Side-chain replacements in a minibinder against a DUF4258 domain-containing protein

The target was a DUF4258 domain-containing protein from Pseudomonadota.

Target sequence: MSNIVALDLTCANAKQLIAEIAKDSARVFYTTHAEKRMKERKITRSQVQRCLLHGKITEGPYRDIHGKWCLTLETFSAGEPVAVVAALDKDSDGSMIIIITSY

Starting binder sequence: NEEGEEEEELLEDYEKFYQKYMRFQMIMRSLQRMIAKLILMLKNATSEKEKEKYAKRIAMLIEEMPEETEEFLKELEKFEKKQ

Folding the sequences together gives this model.
């Protein structure tokens, strides 16, 4: 947390941090919006987790006013592109990833 | 404890709305990027099955754009009335 130069968060640093958090799928949380869209598009949580672990950042990272980092990652899953829009947050148990939506 | 408490509440209201706006903007840009990528894949597809698959995904995402916009407009309306 205090070990990061927040103004210089690079795509590589953000990608590494996301991959570290996503190793524990219990630290990946889904909004109601994300769950609805994933069901409609038949996107699985496994596809989202693979995108978090191996995807490339295509939007952001942007810091909002509350200091949360928001970004989009993309990867290929079974020969198709998958995109995940996510935010980084914290709770009492540590860092977490909030899935806002997936395409 | 001073006049700063009132200013802090106004800033929090602006921050909450701005966060919703930032999220909306990011979702729309990400949606547009995915559509652009699917259009390129459709252009390069060699089988009719692939072309149909990409066309259906593109249509689904395009149908989502008005829904996302409408959701945000509701939030803007709420924020405007709260002022």
């Amino acid at each position: 947390m205090s070990n990061i130069v927040a103004l210089d968060l690079t795509c590589a640093n953000a990608k590494q941090l996301i991959a570290e958090i996503a190793k524990d799928s219990a630290r990946v949380f889904y909004t109601t919006h994300a769950e609805k869209r994933m069901k409609e598009r038949k996107i699985t949580r496994s596809q989202v987790q693979r995108c978090l672990l191996h995807g490339k950042i295509t939007e952001g990272p942007y810091r909002d006013i509350h200091g949360k980092w928001c970004l989009t990652l993309e990867t290929f899953s079974a020969g198709e592109p998958v995109a995940v829009v996510a935010a980084l947050d914290k709770d009492s148990d540590g860092s977490m990833i909030i899935i806002i939506t997936s395409y | 404890n001073e006049e700063g408490e009132e200013e802090e509440e106004l800033l929090e209201d602006y921050e909450k709305f701005y966060q919703k706006y930032m999220r909306f903007q990011m979702i729309m840009r990400s949606l547009q990027r995915m559509i652009a990528k699917l259009i390129l894949m459709l252009k390069n597809a060699t089988s009719e099955k692939e072309k149909e698959k990409y066309a259906k995904r593109i249509a689904m995402l395009i149908e989502e754009m008005p829904e996302e916009t409408e959701e945000f407009l509701k939030e803007l309306e709420k924020f405007e009335k709260k002022q």

Every structure and outcome here was computed, and none rests on a binding measurement.

Mutant 1. L31G in the binder's first helix, with E50K, K53G and E64P in its second, was superior to the starting design by the score. Gly31 barely reached the target's Tyr103, on which leucine had packed, and position 50 made no steady contact in either form. Gly53 gave up a salt bridge to target Glu80, and Pro64 those to target Arg37 and Arg41. Elsewhere, binder Glu67 paired with target Lys36 and binder Glu68 packed on target His33. These contacts did not readily explain the gain, and no single replacement could be credited. All four entered the baseline.

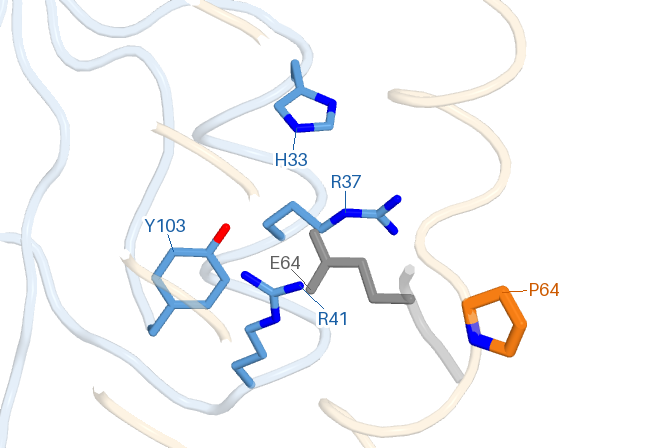
E64P near target His33, Arg37, Arg41 and Tyr103, with the old side chain gray, the new one orange and target residues blue. Here and below, any dashes link polar atoms that lie close in one sampled model; a bond that most other predictions lack is treated as absent in the text.

Mutant 2. S30Y, in the first helix, was predicted to be deleterious. Serine had hydrogen-bonded to Thr72 on a target strand. Tyrosine bonded to target Thr58 instead and packed on Glu59, Thr72 and Tyr103, while binder Arg33 lost its packing on target Thr58 and its salt bridge to Glu74. The ring may have crowded its neighbors out of useful positions.

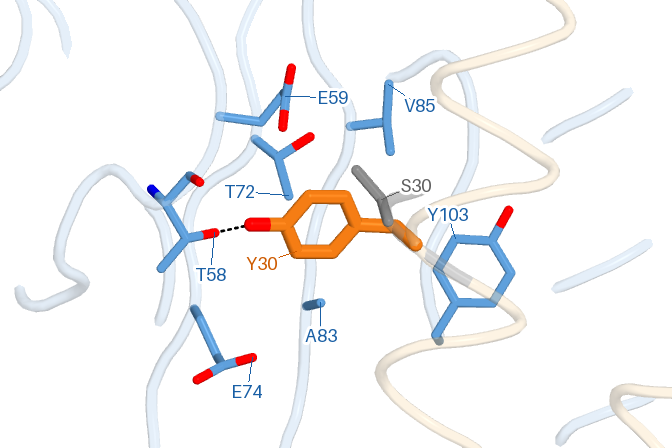
S30Y with target Thr58, Glu59, Thr72, Glu74 and Tyr103.

Mutant 3. M34D, one helical turn further along, was expected to hurt greatly. Methionine had lain against the target's Pro81, Val82, Ala83 and Tyr103, whereas the mutant could not be placed reliably on the target. A short, charged side chain would probably both underfill this hydrophobic patch and be costly to strip of water.

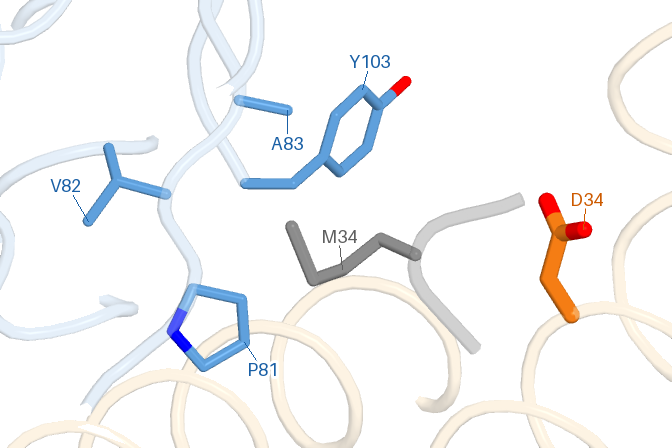
M34D, overlaid on the baseline pose, with target Pro81, Val82, Ala83 and Tyr103.

Mutant 4. S30I was inferior to the baseline by the score. Isoleucine packed on target Thr72, Glu74, Ala83 and Tyr103 but had no hydroxyl to bond with Thr72. Binder Arg33 also lost its packing and backbone hydrogen bond at target Thr58. As with tyrosine, broader packing apparently did not repay the loss of a small, well-placed polar group.

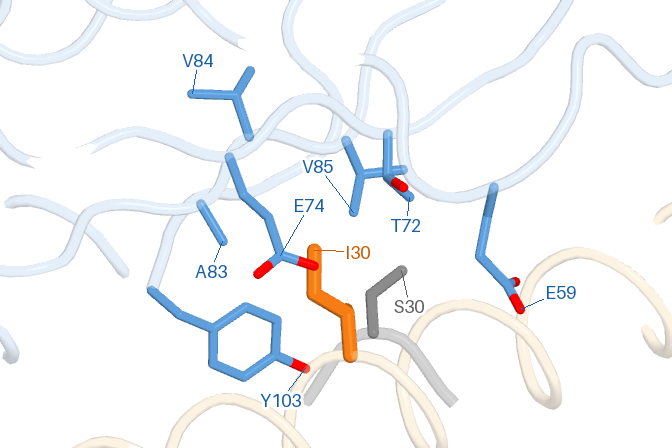
S30I with target Thr72, Glu74, Ala83 and Tyr103.

Mutant 5. With M34A, the design was expected to be a weaker binder. Alanine still touched target Tyr103 but no longer reached Pro81, Val82 or Ala83, and binder Arg33 lost its bonds to target Thr58 and Glu59. The penalty was milder than with aspartate, suggesting that the patch wanted filling and tolerated a gap better than a charge.

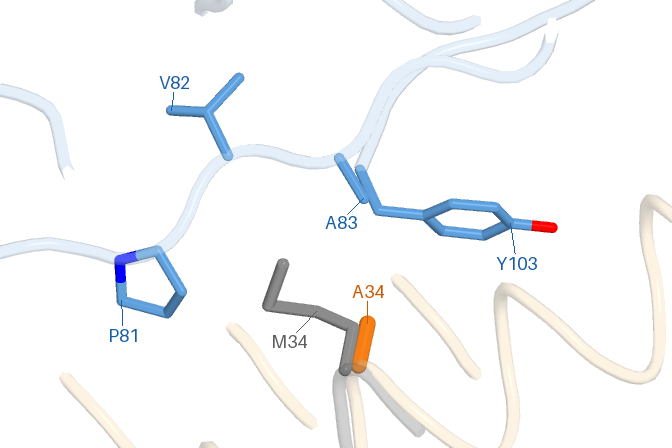
M34A with target Pro81, Val82, Ala83 and Tyr103.

Mutant 6. M65Y, in the second helix, proved far inferior by the score. Methionine had packed on the target's Tyr103, and with tyrosine the model found no dependable binding arrangement. A rigid ring may not have fitted where a flexible chain did.

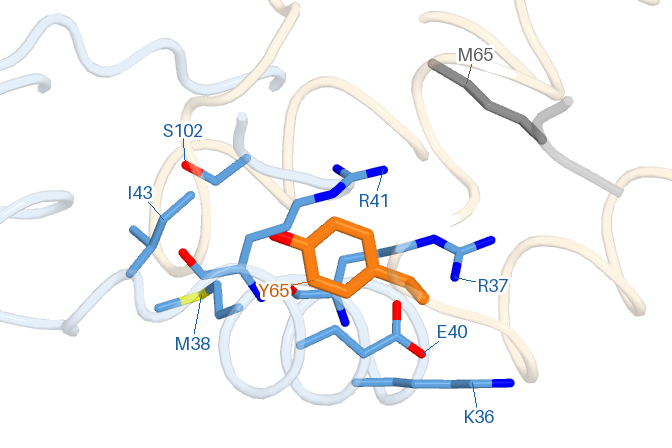
M65Y, overlaid on the baseline pose, with target Lys36, Arg37, Met38, Glu40 and Arg41.

Mutant 7. E68W was expected to hurt. Glutamate, in the second helix, had made a hydrogen bond to His33 and a salt bridge to Arg37 on a target helix. Tryptophan packed on both and on target Tyr103, but kept neither bond. This basic surface seemed to value a complementary charge above extra bulk.

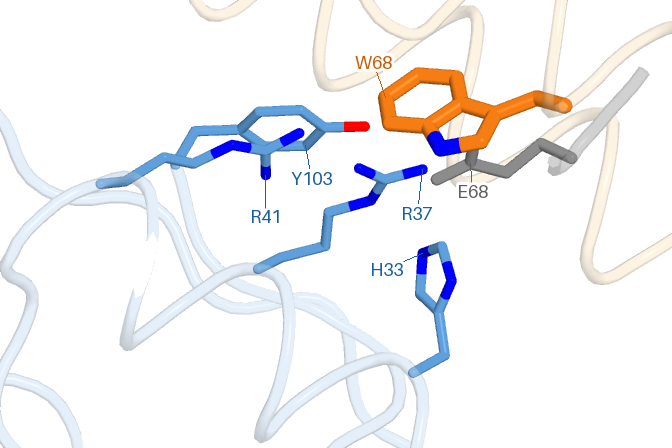
E68W with target His33, Arg37, Arg41 and Tyr103.

Mutant 8. P64D was predicted to be beneficial. Proline had made no steady target contact, while aspartate formed salt bridges to target Arg37 and Arg41, as the starting glutamate had. These evidently outweighed the nearby like charge of target Glu40, and removing a proline may also have steadied the helix. Asp64 was carried into the baseline.

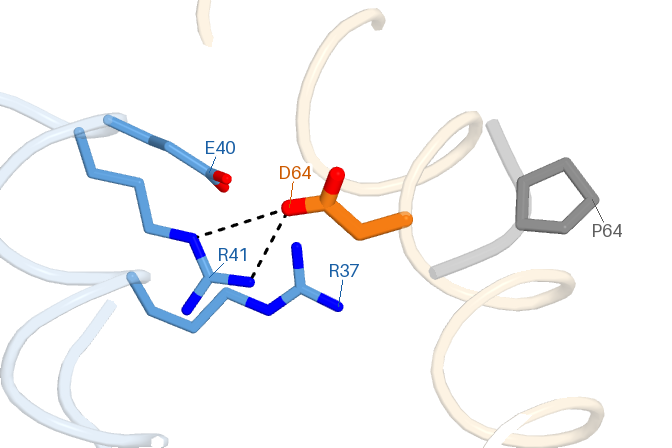
P64D with target Arg37, Glu40 and Arg41.

Mutant 9. L61K, in the second helix, was predicted to be strongly deleterious. Leucine had packed on target Arg41 and Tyr103, and lysine retained only Tyr103. Placing a positive charge at a hydrophobic contact, close to an arginine, was a plausible cause.

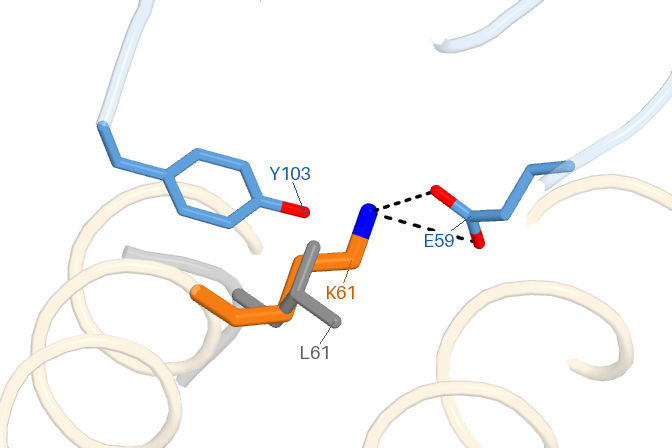
L61K with target Glu59 and Tyr103.

Mutant 10. I27F, R29G and R33K in the first helix, with R57L in the second, gave what was expected to be a much weaker binder. In the baseline, Ile27 had packed on target Ile100 and made a backbone hydrogen bond to Tyr103. Arg29 had paired with target Glu59, Arg33 had packed on Thr58, and Arg57 had bonded to Glu80 and the Pro81 backbone. The mutant's position on the target was too uncertain to read contacts from. Removing two salt-bridging arginines may have mattered, but the four effects could not be separated.

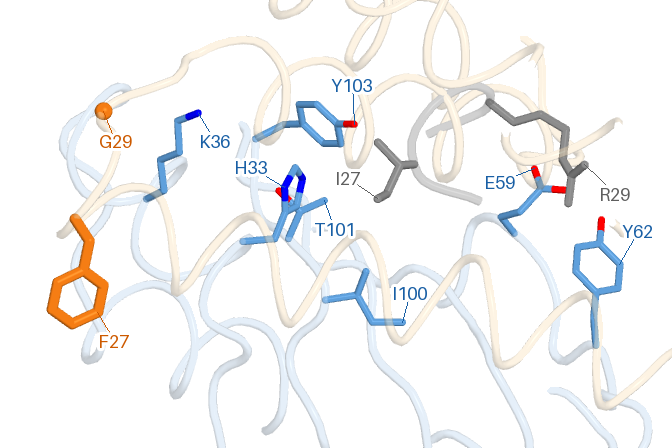
I27F and R29G, overlaid on the baseline pose, with target Glu59, Tyr62, Ile100 and Tyr103.

Mutant 11. Together, M41Q in the first helix and Y54F, L61F and E68L in the second were far inferior by the score. Gln41 kept target Phe76 but lost Pro81, while Phe54 packed on target Glu80 as tyrosine had. Phe61 kept target Tyr103 but lost Arg41, and Leu68 gave up the bonds to target His33 and Arg37. That last loss echoed E68W, though no one replacement could be blamed.

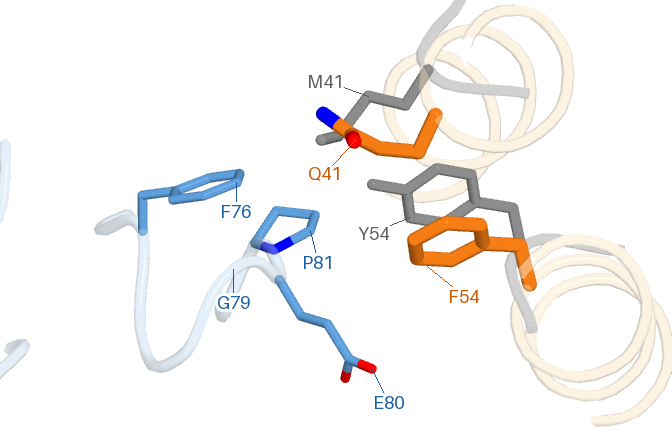
M41Q and Y54F with target Phe76, Gly79, Glu80 and Pro81.

Mutant 12. M41Y was predicted to be neutral. Tyrosine packed on the target's Phe76 and Pro81 just as methionine had, suggesting that either large side chain could cover this nonpolar surface. The baseline kept Met41.

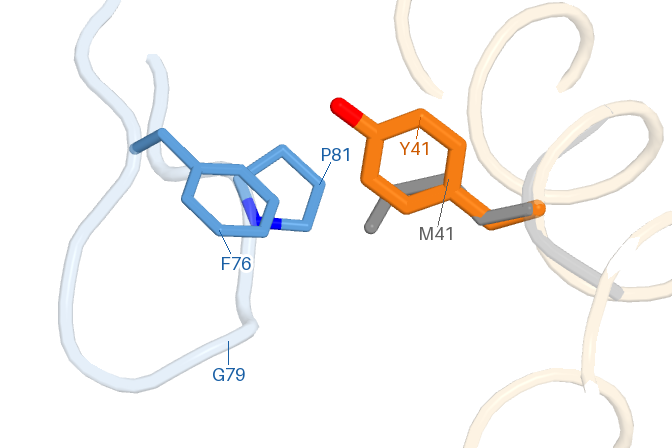
M41Y with target Phe76, Gly79 and Pro81.

Mutant 13. S30Y, now on the baseline containing Asp64, was again expected to hurt. Tyrosine hydrogen-bonded to target Thr58 and Glu74 and packed widely, but serine's bond to Thr72 was gone. Binder Arg33, Met34 and Leu38 lost their packing on target Thr58, Val82 and Pro81, respectively. Once more, the larger residue seemed to gain contacts at its neighbors' expense.

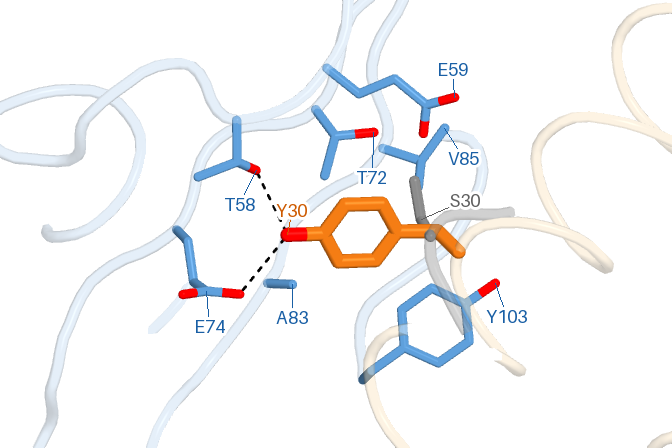
S30Y with target Thr58, Glu59, Thr72, Glu74, Ala83 and Tyr103.

Mutant 14. For E68P, the prediction was strongly deleterious. Proline made no steady target contact, forfeiting glutamate's bonds to His33 and Arg37, and binder Glu67 lost its own salt bridge to target Arg37. Proline lacks a backbone amide hydrogen, so distortion of the helix may have added to the loss.

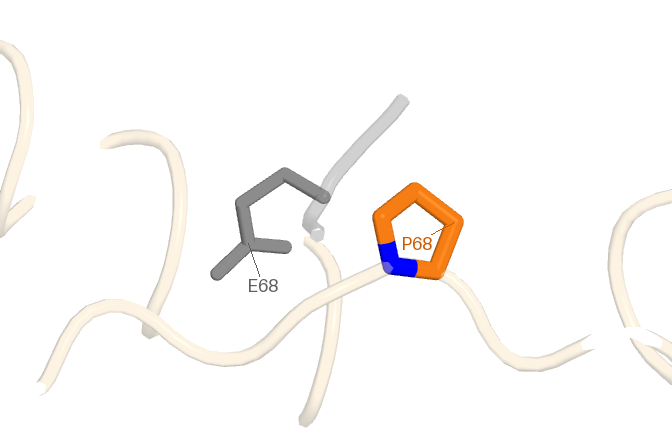
E68P, with no target residue near enough to be drawn.

Mutant 15. M60Q, in the second helix, was expected to help. Methionine had packed on target Arg41, whereas glutamine hydrogen-bonded to the backbone of target Glu40. A neutral amide probably suited this polar edge, where it could bond without adding a charge. Binder Arg29 also gained a hydrogen bond to target Tyr62. Gln60 joined the baseline.

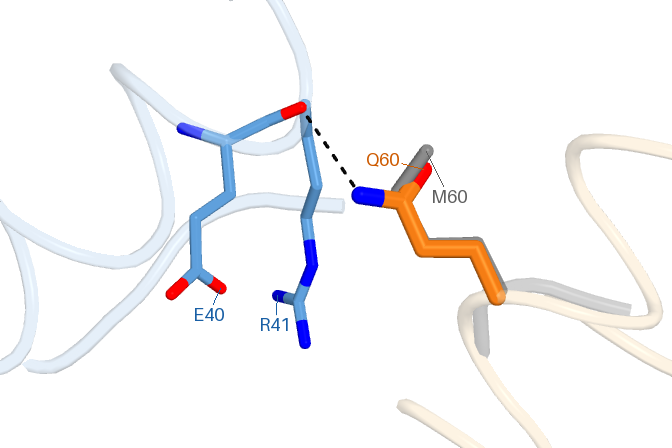
M60Q with target Glu40 and Arg41.

Mutant 16. L61I left the score essentially unchanged. Isoleucine held target Tyr103 and lost Arg41, on which binder Gln60 now packed. Lysine had lost the same contact and fared far worse, which pointed to hydrophobic character as the more important feature here. Leu61 was retained.

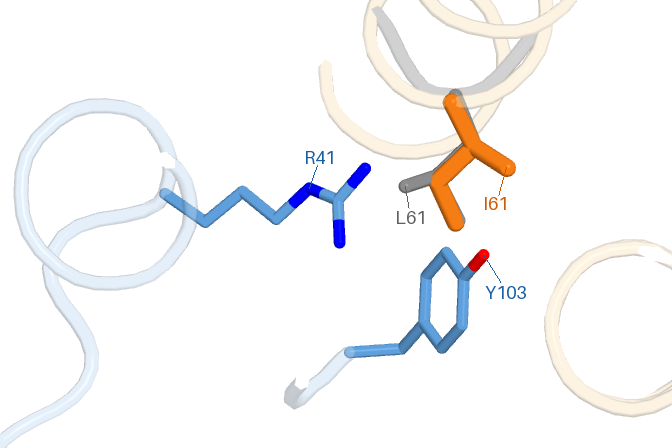
L61I with target Arg41 and Tyr103.

Mutant 17. I62Q, in the second helix, was inferior by the score. Neither residue made steady contact with the target, so direct contacts offered no explanation. Several first-helix contacts shifted, and binder Arg29 lost its bond to target Tyr62. Isoleucine may have supported the packing between the binder's helices, and it was kept.

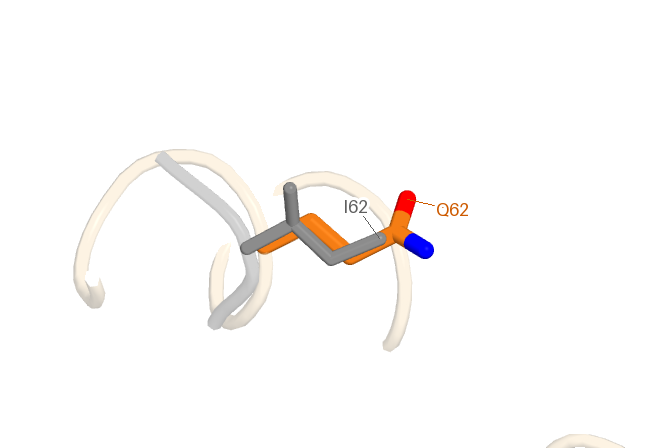
I62Q, with no target residue near enough to be drawn.

The best design overall was mutant 15, which differed from the start by L31G, E50K, K53G, M60Q and E64D. It was far superior to the starting design by the score, and its interface was predicted with confidence.

Final binder sequence: NEEGEEEEELLEDYEKFYQKYMRFQMIMRSGQRMIAKLILMLKNATSEKKKEGYAKRIAQLIEDMPEETEEFLKELEKFEKKQ

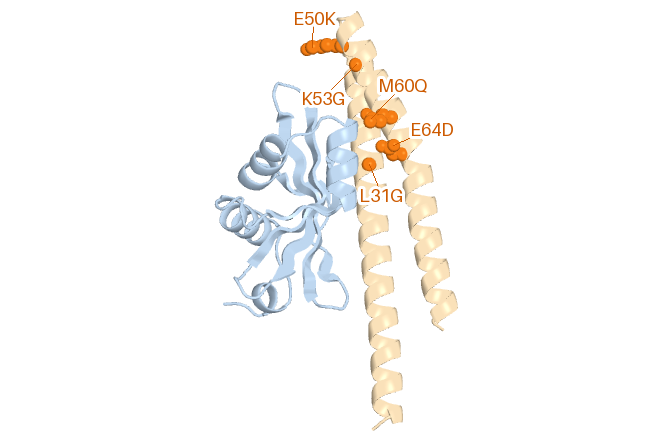
The final complex, with the target pale blue, the binder pale orange and side chains that differ from the start as orange spheres.

Against the target's strands, the predictions favored a long hydrophobic side chain at binder position 34, covering Pro81, Val82, Ala83 and Tyr103. They favored a small serine at 30, bonded to target Thr72, and methionine or tyrosine at 41, over target Phe76 and Pro81. Target Tyr103 was also well served by leucine or isoleucine at 61 and by methionine at 65. Binder Arg29, Arg33 and Arg57 matched the target's Glu59 and Glu80, although they were never tested singly.

Against the target's helix, the predictions favored acids at binder positions 64 and 68, facing His33, Arg37 and Arg41, and glutamine at 60 beside the Glu40 backbone. They disfavored bulk at 30, truncation at 34, aspartate at 34 or lysine at 61, tyrosine at 65, glutamine at 62, proline at 64 or 68, and trading the acid at 68 for nonpolar packing.